A minibinder for the Mrr domain protein of Flavobacterium columnare: design review

The target is a restriction endonuclease type IV Mrr domain-containing protein from Flavobacterium columnare, and the sequence used here may be one domain of it. Structures and outcomes alike are computed, not measured: the effects described below are likely, but nobody has verified them at the bench.

Target sequence: MIEKDIEKAIQAGLKSTGGKLWEAEVARELSNFDKVTDFGNIYKIIKNGKKFKDAGDIDVGTSKYIIECKESVSKNIKSKDYFDQFDKYLNPKNEKYINLNGRKCVLAIKSFKDNAIDITHPVFKALQRKGVIIITDLQQIKNLR

Starting binder sequence, 73 residues: QIYVIRMPRRQYRRLLREVRRERRERGEEAEEEETEEEADSRLLMRLLARARARLGGASSEDRTVFDYESLLQ

Predicted starting complex, target first:
């Protein structure tokens, strides 16, 4: 059960690194008002004997959203890393990936590692123009209702 | 025919390690170390075979999503 997996990840996250804790906190906040349908899941697609190894890697998913959780963002931002990550999902007609139903993409950032970097960086503005919703603290998850 | 296999990341890593361990135990004469992509391919073919067996010869015309745990039983 995904709900039990979220709670186990909260308990395990309190004992280990914070990377999984942020995913679990985001998923728990969503579960207060929505059904979490993916939590730390990878997807493999095989069509007519052909493999699509990178079909999906979802931190948190609902029927409406695919959420990528990033624990920290450093000032050495490589725009390609962000655009390539979301390009998998932004085209719902791309059968190599799992977002054929057109779920909206969300980037949930826990922290900015260097104080010189924040949400106004051009990479994040570009992501928003592509339709990616960006959340920068846990309270903002409630805006995804 | 489209098969979609969904797995928690921890289970994928565990299964991948098991597949790599099994190869080492059999193929001690291999000259090159297996890449992660090669191990991933062998794992996926194994899971595909189980998914086909679970369907019992029936053809799925839509994306059938299998949780990997359902394929282990």
């Amino acid at each position: 059960m995904i709900e039990k997996d979220i709670e186990k990840a909260i308990q395990a996250g309190l004992k280990s690194t914070g990377g999984k804790l942020w995913e679990a906190e985001v998923a728990r906040e969503l579960s207060n008002f929505d059904k979490v349908t993916d939590f730390g899941n990878i997807y493999k697609i095989i069509k007519n004997g052909k493999k699509f190894k990178d079909a999906g890697d979802i931190d948190v998913g609902t029927s409406k959203y695919i959420i990528e959780c990033k624990e920290s963002v450093s000032k050495n931002i490589k725009s390609k890393d962000y655009f390539d990550q979301f390009d998998k999902y932004l085209n719902p007609k791309n059968e190599k990936y799992i977002n054929l139903n057109g779920r909206k993409c969300v980037l949930a950032i826990k922290s900015f590692k260097d104080n010189a970097i924040d949400i106004t960086h051009p990479v994040f503005k570009a992501l928003q123009r592509k339709g990616v919703i960006i959340i920068t603290d846990l309270q903002q998850i409630k805006n995804l209702r | 025919q489209i098969y979609v296999i969904r797995m928690p990341r921890r289970q994928y890593r565990r299964l991948l390690r098991e597949v790599r361990r099994e190869r080492r135990e059999r193929g001690e004469e291999a000259e090159e170390e297996e890449t992660e992509e090669e191990a991933d391919s062998r794992l996926l073919m194994r899971l595909l075979a189980r998914a086909r067996a679970r369907l019992g010869g029936a053809s799925s015309e839509d994306r059938t999503v299998f949780d990997y745990e359902s394929l282990l039983q």

The site centers on a target strand running from Asn41 to Lys47. Its side chains are mixed: Tyr43, Ile42, Ile45 and Ile46 offer greasy surface, while Lys44 and Lys47 carry positive charge. More lysines, Lys50, Lys51 and Lys53, sit in the loops just beyond. On another side lies an acidic group made of Glu23, Asp57 and Asp59, with Asp38 in a nearby loop.

The starting binder lays its first strand alongside the target strand. Backbone hydrogen bonds from Gln1, Tyr3, Ile5 and Met7 pair it with the target's Asn48, Ile46, Lys44 and Ile42. Between them, Ile2 rests on Lys47, Val4 on Tyr43 and Ile45, and Arg6 forms a salt bridge with Asp38. At the start of the binder's first helix, Arg9 pairs with all three residues of the acidic group, and Tyr12 covers Ile42 and Lys44. The third helix brings Asp40 to Lys44, Leu44 to Lys44 and Lys51, and Leu48 to Ile46. Farther along, Arg63 reaches the backbone of Glu95 and the side chain of Leu100. This is the first parent sequence.

The opening round tests Tyr3→Asp + Arg9→Ala + Leu44→Tyr. Binding to the target is examined for this variant, and the predicted result is a loss relative to the parent sequence, which stays in place. Asp3 keeps the backbone pairing with Ile46, and Tyr44 swaps contact with two lysines for a hydrogen bond and packing at Lys44 alone. Ala9 keeps its backbone bond to Gly40 but gives up every salt bridge to the acidic group. A small, neutral side chain puts nothing in their place, which probably contributes, though three edits came together.

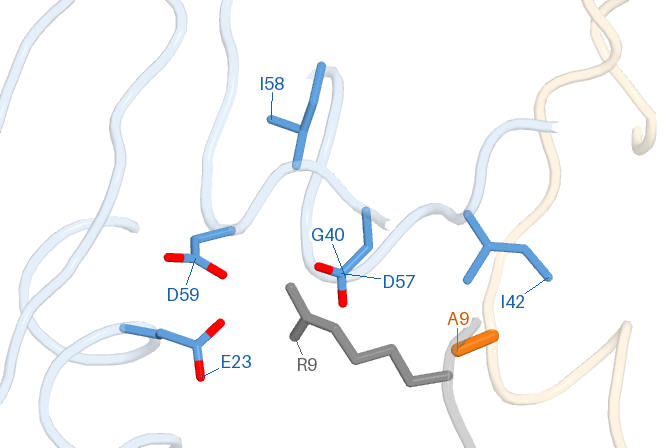
Arg9→Ala on the binder, with the target's Glu23, Gly40, Ile42, Asp57, Ile58 and Asp59; the old side chain is gray, the new one orange and the target's residues blue. These views use one predicted model apiece and draw its polar contacts as dashes; the discussion ignores those that don't recur across predictions.

Next comes Asp40→Glu alone, in the third helix. Given this edit, the variant is expected to equal the parent sequence in binding the target, and it is not carried forward. Glu40 keeps the salt bridge to Lys44, and the binder's Met45 gains contact with Phe52. However, the new acid also sits close to the target's Asp54, and that like charge may cancel the benefit.

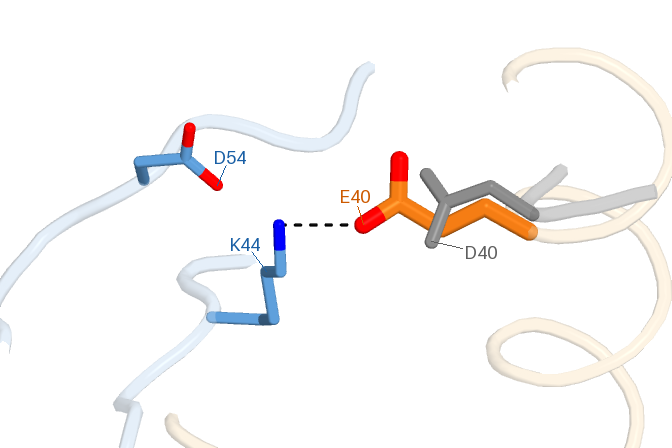
Asp40→Glu on the binder, near the target's Lys44 and Asp54, with the old binder laid onto the new pose.

The following round changes Arg46→Phe, also in the third helix. My guess is that this edit leaves binding unchanged, so the parent sequence stands. Neither side chain makes a lasting contact with the target. Val4 loses Ile45 and Arg6 loses its bond to the backbone of Thr37, yet the predicted binding holds; the contacts do not explain why.

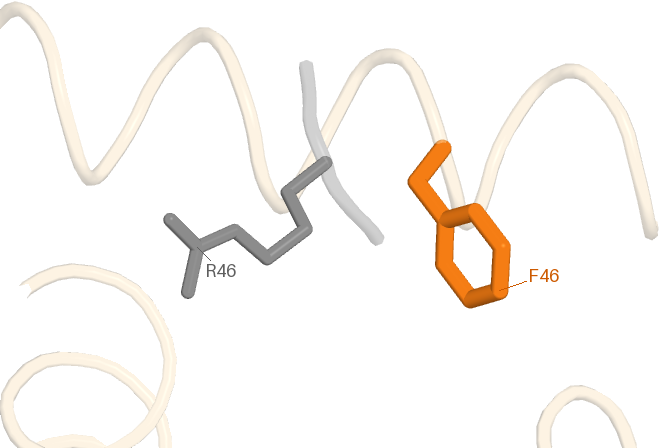
Arg46→Phe on the binder's third helix, with no target residue close enough to be drawn.

Ile5→Tyr + Arg9→Asn + Arg63→Leu are then tried together. Seemingly, this variant's affinity for the target is far lower than the parent sequence's, and the edits are dropped. The model settles on no dependable arrangement of the complex, so there are no new contacts to read. The parent sequence uses Ile5 for backbone pairing with Lys44, Arg9 for the acidic group and Arg63 for Glu95 and Leu100. Two of the edits remove positive charge, but the damage cannot be assigned to any one of the three.

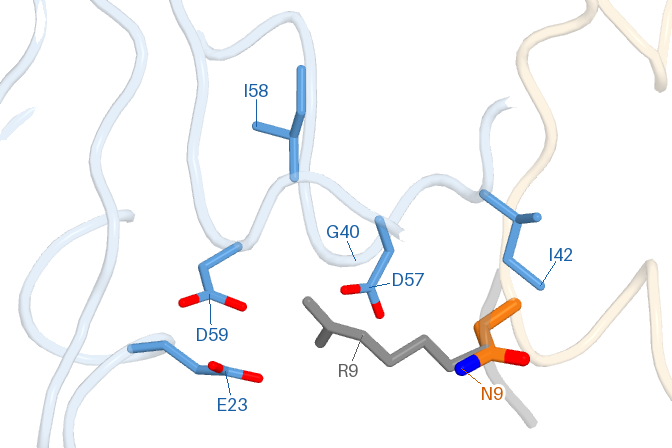
Arg9→Asn on the binder, with the target's Glu23, Gly40, Ile42, Asp57, Ile58 and Asp59.

Another combined round makes Pro8→Ala + Met45→Gln + Leu48→Ile. Should the binder carry these edits, its affinity for the target is predicted to hold steady, and the parent sequence is kept. Position 8 only grazes Gly40 and Asn41 before and after, and position 45 has no lasting contact either way. Ile48 still covers Ile46, as expected when one greasy side chain replaces another of the same size. Small gains elsewhere, Met7 against Lys44 and Arg9 to the backbone of Ile58, bring no predicted benefit.

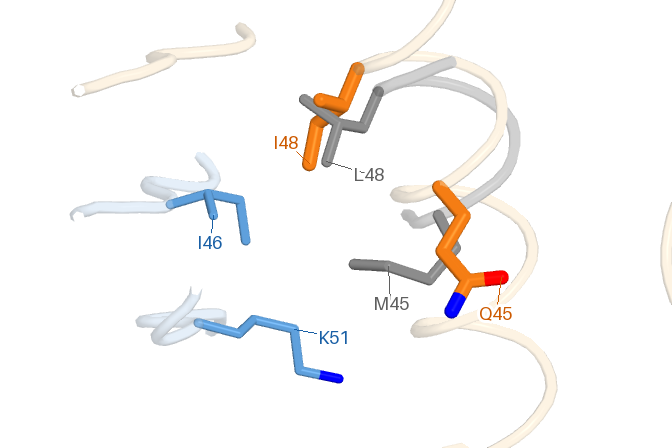
Leu48→Ile and Met45→Gln on the binder, near the target's Ile46 and Lys51.

Glu37→Ala is tested by itself. Binding to the target is examined for this variant, and the predicted result is parity with the parent sequence, which remains. Glu37 has only a marginal touch on Lys53, and Ala37 has none. An acid that is not truly engaged with its lysine probably has little to lose.

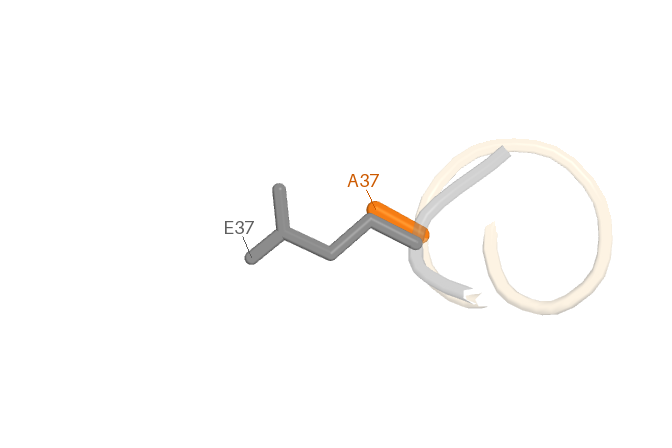
Glu37→Ala on the binder, with the old binder laid onto the new pose and no target residue close enough to be drawn.

Met45→Thr is also tested alone. Given this edit, the variant is expected to equal the parent sequence in binding the target, and it is not adopted. Neither side chain has a steady partner on the target. Arg63 picks up contact with Tyr97, without a visible effect on the prediction.

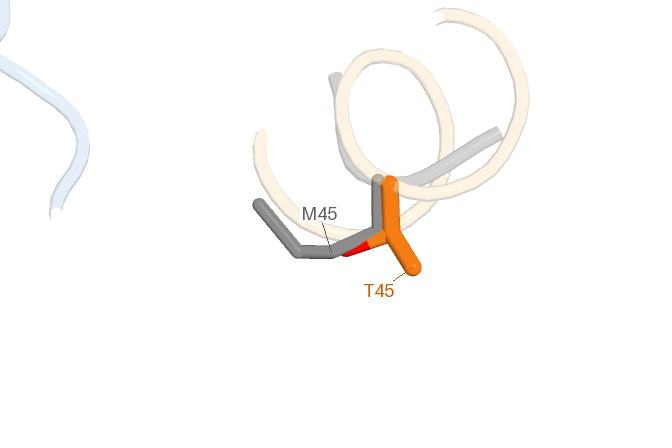
Met45→Thr on the binder, with the old binder laid onto the new pose and no target residue close enough to be drawn.

The next set is Arg6→Lys + Arg9→Glu + Leu44→Trp. My guess is that this combination weakens binding, and the parent sequence stays. Lys6 keeps the salt bridge to Asp38 and its contact with Tyr43, but loses Asn41 and the bond to the backbone of Thr37. Trp44 holds Lys44 and lets go of Lys51. Glu9 loses the salt bridges and now faces Asp57 with the same charge. That repulsion is a likely contributor, though the edits are not separated.

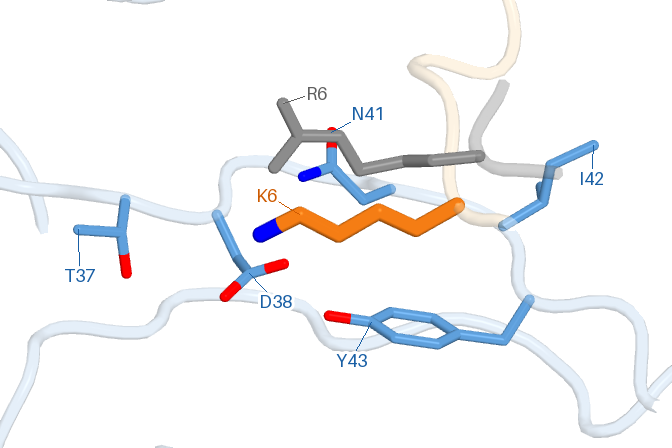
Arg6→Lys on the binder, with the target's Thr37, Asp38, Asn41, Ile42 and Tyr43.

Position 9 changes again in Arg9→Trp + Glu37→Gln + Leu48→Ala. Seemingly, the variant's affinity for the target is the same as the parent sequence's, and nothing is carried forward. Trp9 gives up the salt bridges and the backbone bond to Gly40, and packs against Ile42 instead. Its large aromatic surface may make up for the missing charge. Ala48 still touches Ile46, and Gln37 loses the faint contact with Lys53. So losing Arg9's charge pairs does not always cost predicted binding.

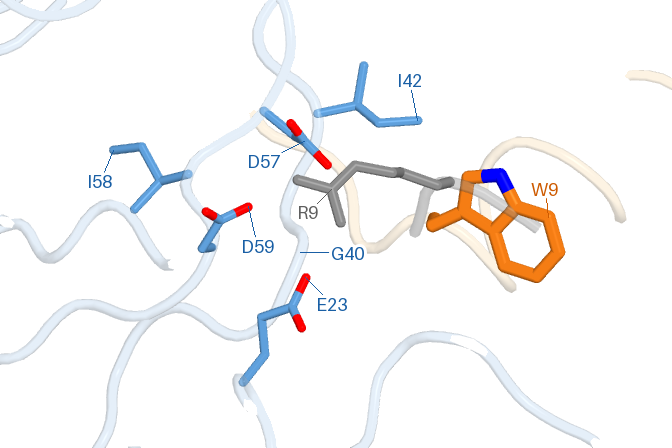
Arg9→Trp on the binder, with the target's Glu23, Gly40, Ile42, Asp57, Ile58 and Asp59.

Then come Met7→Trp + Arg9→Asn + Arg10→Glu. Should the binder carry these edits, its affinity for the target is predicted to fall far below the parent sequence's, which is retained. No trustworthy pose emerges. In the parent sequence Met7 pairs with and packs on Ile42, Arg9 holds the acidic group, and Arg10 has no steady contact. Swapping two positive charges for a neutral and a negative one beside an acidic patch is unfavorable on its face, but Trp7 could be equally to blame.

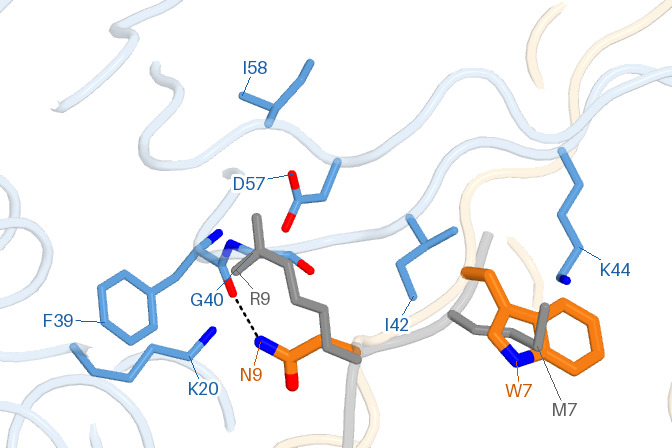
Arg9→Asn and Met7→Trp on the binder, with the target's Lys20, Phe39, Gly40, Ile42, Lys44, Asp57 and Ile58.

Glu37→Tyr is a single edit. Binding to the target is examined for this variant, and the predicted result is parity with the parent sequence, so the edit is set aside. Tyr37 lies against Lys53, and the binder's backbone there bonds to it as well; Arg9 also packs on Asp57. The added contacts do not register as a gain, and nothing in them says why.

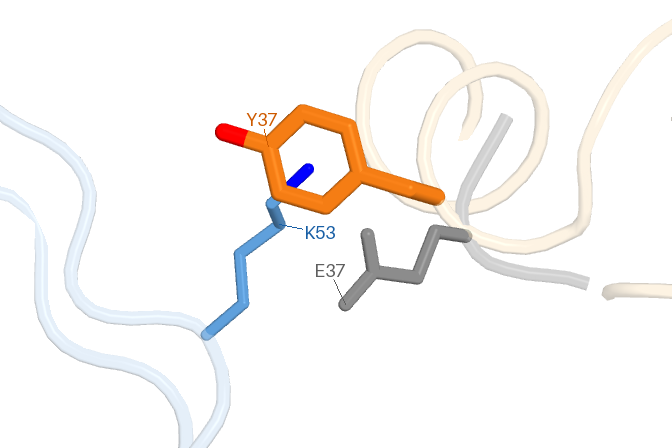
Glu37→Tyr on the binder, near the target's Lys53.

The next combination is Val4→Ala + Arg9→Met + Tyr12→Phe. Given these edits, the variant is expected to fall far short of the parent sequence in binding the target, and they are discarded. The complex has no reliable predicted pose. Val4 normally covers Tyr43 and Ile45, Arg9 the acidic group, and Tyr12 Ile42 and Lys44. Ala4 has less greasy surface and Met9 has no charge, so either could matter.

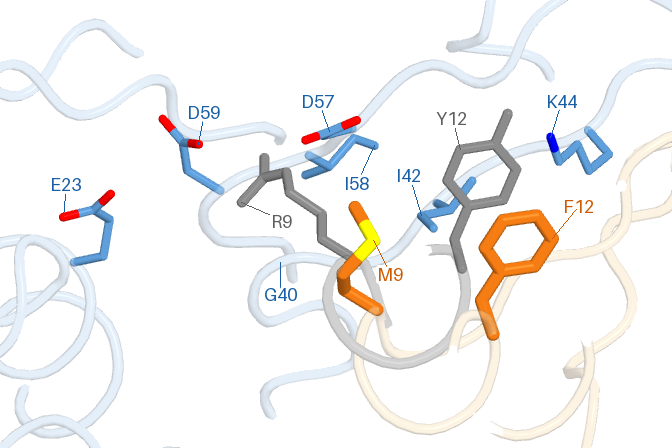
Arg9→Met and Tyr12→Phe on the binder, with the target's Glu23, Gly40, Ile42, Lys44, Asp57, Ile58 and Asp59.

Val4→Glu + Leu44→Phe + Arg63→Leu follow. My guess is that this set weakens binding by a large margin, and the parent sequence remains. Again the model gives no pose to trust. Glu4 would put a charge where Val4 meets the greasy parts of Tyr43 and Ile45, a plausible source of trouble, but the changes at 44 and 63 are not ruled out.

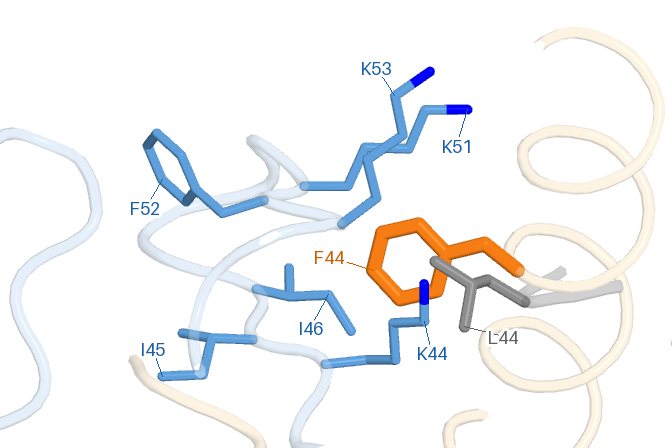
Leu44→Phe on the binder, with the target's Lys44, Ile45, Ile46, Lys51, Phe52 and Lys53.

Pro8→Thr + Ser41→Asp + Val65→Gln are introduced together. Seemingly, this variant's affinity for the target is higher than the parent sequence's, and all three edits are carried forward. Ser41 merely brushes Lys51, whereas Asp41 forms salt bridges with Lys51 and Lys53. Glu37 now bridges to Lys53 too. An added acid among lysines is the likeliest reason, since Thr8 and Gln65 only graze the target, but the trio is not separated.

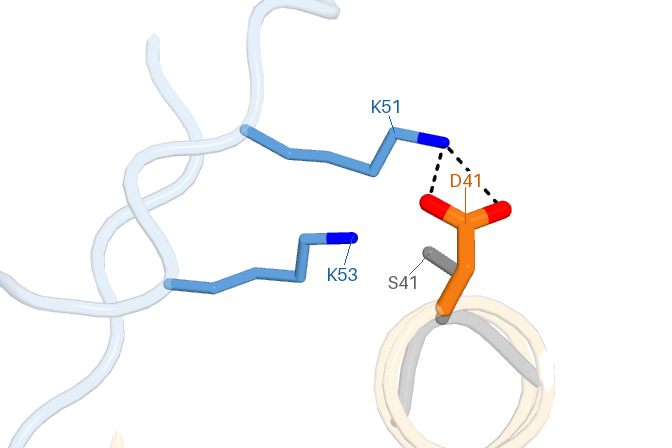
Ser41→Asp on the binder, near the target's Lys51 and Lys53.

On this new parent sequence, the next round makes Ile5→Val + Tyr12→Asp + Glu37→Asp. Should the binder carry these edits, its affinity for the target is predicted to rise, and they become part of the parent sequence. Val5 keeps the backbone pairing with Lys44. Asp12 stays on Ile42 and trades packing on Lys44 for a salt bridge. Asp37 bridges both Lys51 and Lys53, and Asp40 adds Lys51. In exchange, Asp41 releases Lys53 and Leu44 leaves both of its lysines. More opposite charge around the lysines probably helps, with the credit shared.

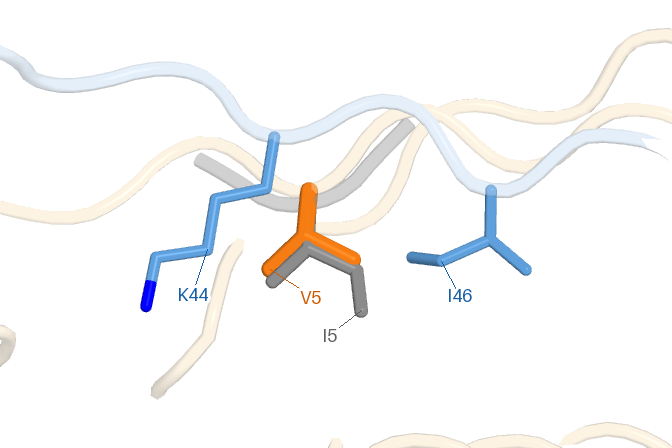
Ile5→Val on the binder, with the target's Lys44 and Ile46.

Val5→Leu + Met7→Lys + Arg9→Leu are tried next. Binding to the target is examined for this variant, and the predicted result is a large loss relative to the parent sequence, which is unchanged. No convincing pose is found. Met7 had rested on Lys44 and Arg9 on the acidic group; Lys7 would bring positive charge toward a lysine, and Leu9 would leave the acids unpaired. Either may contribute, and Leu5 cannot be excluded.

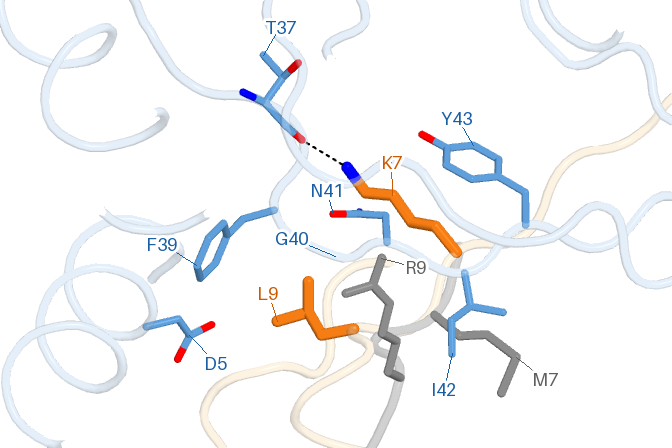
Met7→Lys and Arg9→Leu on the binder, with the target's Asp5, Thr37, Phe39, Gly40, Asn41, Ile42 and Tyr43.

Tyr3→Phe is tested alone. Given this edit, the variant is expected to equal the parent sequence in binding the target, and it is not kept. The backbone pairing with Ile46 persists, and it does not depend on the hydroxyl that Phe lacks. Arg6 loses its salt bridge to Asp38, with no clear predicted penalty.

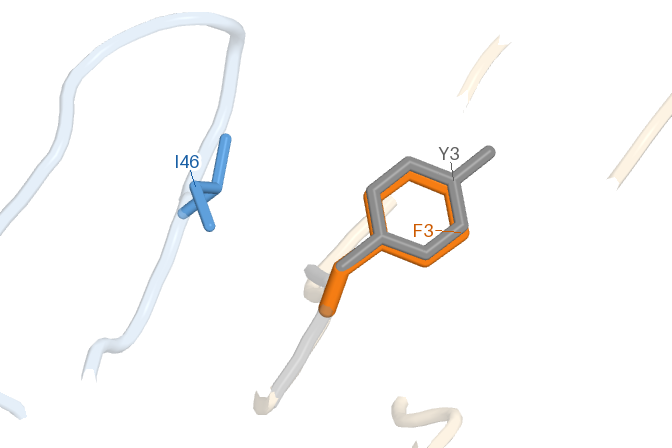
Tyr3→Phe on the binder, near the target's Ile46.

The next round makes Gln1→His + Arg6→Lys + Asp12→Tyr. My guess is that this combination weakens binding, so the parent sequence holds. His1 keeps the backbone bonding with Asn48, and Lys6 keeps all of Arg6's contacts. Tyr12 returns to packing on Ile42 and Lys44 but loses the salt bridge, while Asp40 drops Lys51 and Met45 drops Ile46. Losing an acid opposite Lys44 is the likeliest cause, not a proven one.

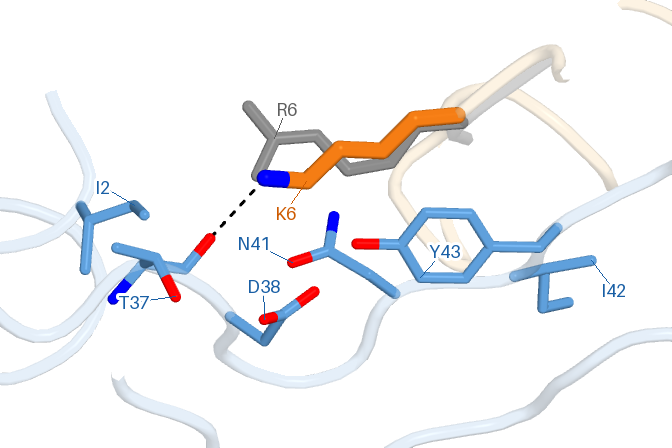
Arg6→Lys on the binder, with the target's Ile2, Thr37, Asp38, Asn41, Ile42 and Tyr43.

Asp40→Glu now returns as a single edit in the changed background. Seemingly, this variant's affinity for the target is higher than the parent sequence's, and the edit is adopted. Glu40 keeps the salt bridges to Lys44 and Lys51 and also packs along both, while Met45 reaches Gly49. A longer acidic side chain may simply have more to lay against the lysines. In the original background the same edit reached only Lys44 and sat near Asp54, so its value seems to depend on its neighbors.

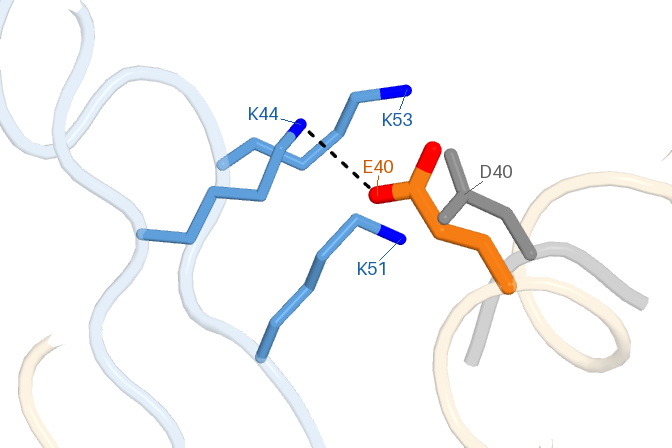
Asp40→Glu on the binder, with the target's Lys44, Lys51 and Lys53.

That variant is the overall best, and it is predicted to bind far better than the starting design. It carries Ile5→Val + Pro8→Thr + Tyr12→Asp + Glu37→Asp + Asp40→Glu + Ser41→Asp + Val65→Gln.

Final binder sequence: QIYVVRMTRRQDRRLLREVRRERRERGEEAEEEETEDEAEDRLLMRLLARARARLGGASSEDRTQFDYESLLQ

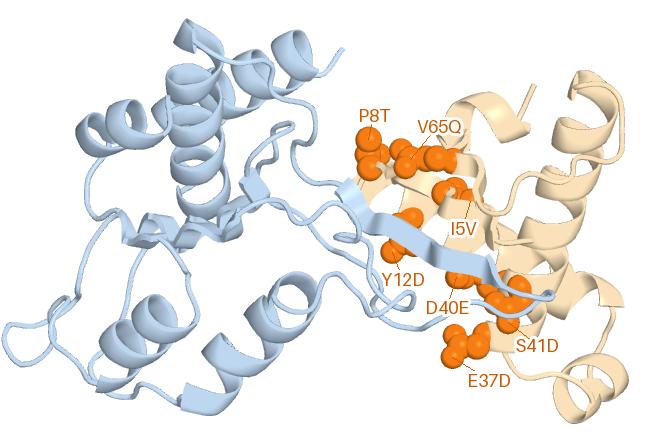
The whole final complex, with the target in pale blue, the binder in pale orange and the side chains that differ from the start shown as orange spheres.

What does this target want from a binder? The predictions favor, first, a strand that pairs with Asn41 to Asn48 through its backbone. Within it, position 4 should stay greasy, as Val is, to cover Tyr43 and Ile45; Ala and Glu appear only in combinations that collapse. Val serves at position 5, while Tyr and Leu there belong to failed sets. Met is the safe choice at 7, since Trp and Lys share the same fate. Position 3 tolerates Phe.

Second, they favor acids facing the lysines: Asp at 12, 37 and 41, and Glu at 40. Only the change at 40 is isolated, and it helps only once the other acids are present. Position 37 alone matters little in the original background, where Ala and Tyr both do as well as Glu.

Third, they favor keeping Arg9 opposite Glu23, Asp57 and Asp59. Ala, Glu, Asn, Met and Leu all sit in losing sets, though Trp holds level in one, so Arg is the cautious choice and not a proven necessity. Arg6 suits Asp38; Lys keeps that bridge, but both sets containing it lose ground. Arg63 and Leu44 are also best left alone, as every set that changes either one does worse, though never in isolation. Positions 45, 46 and 48 look more forgiving.

The things to avoid are negative charge beside the acidic group, positive charge pointed at the lysines, and several simultaneous changes to the pairing strand and Arg9, which leave the model without a dependable pose and the reader without a clear culprit.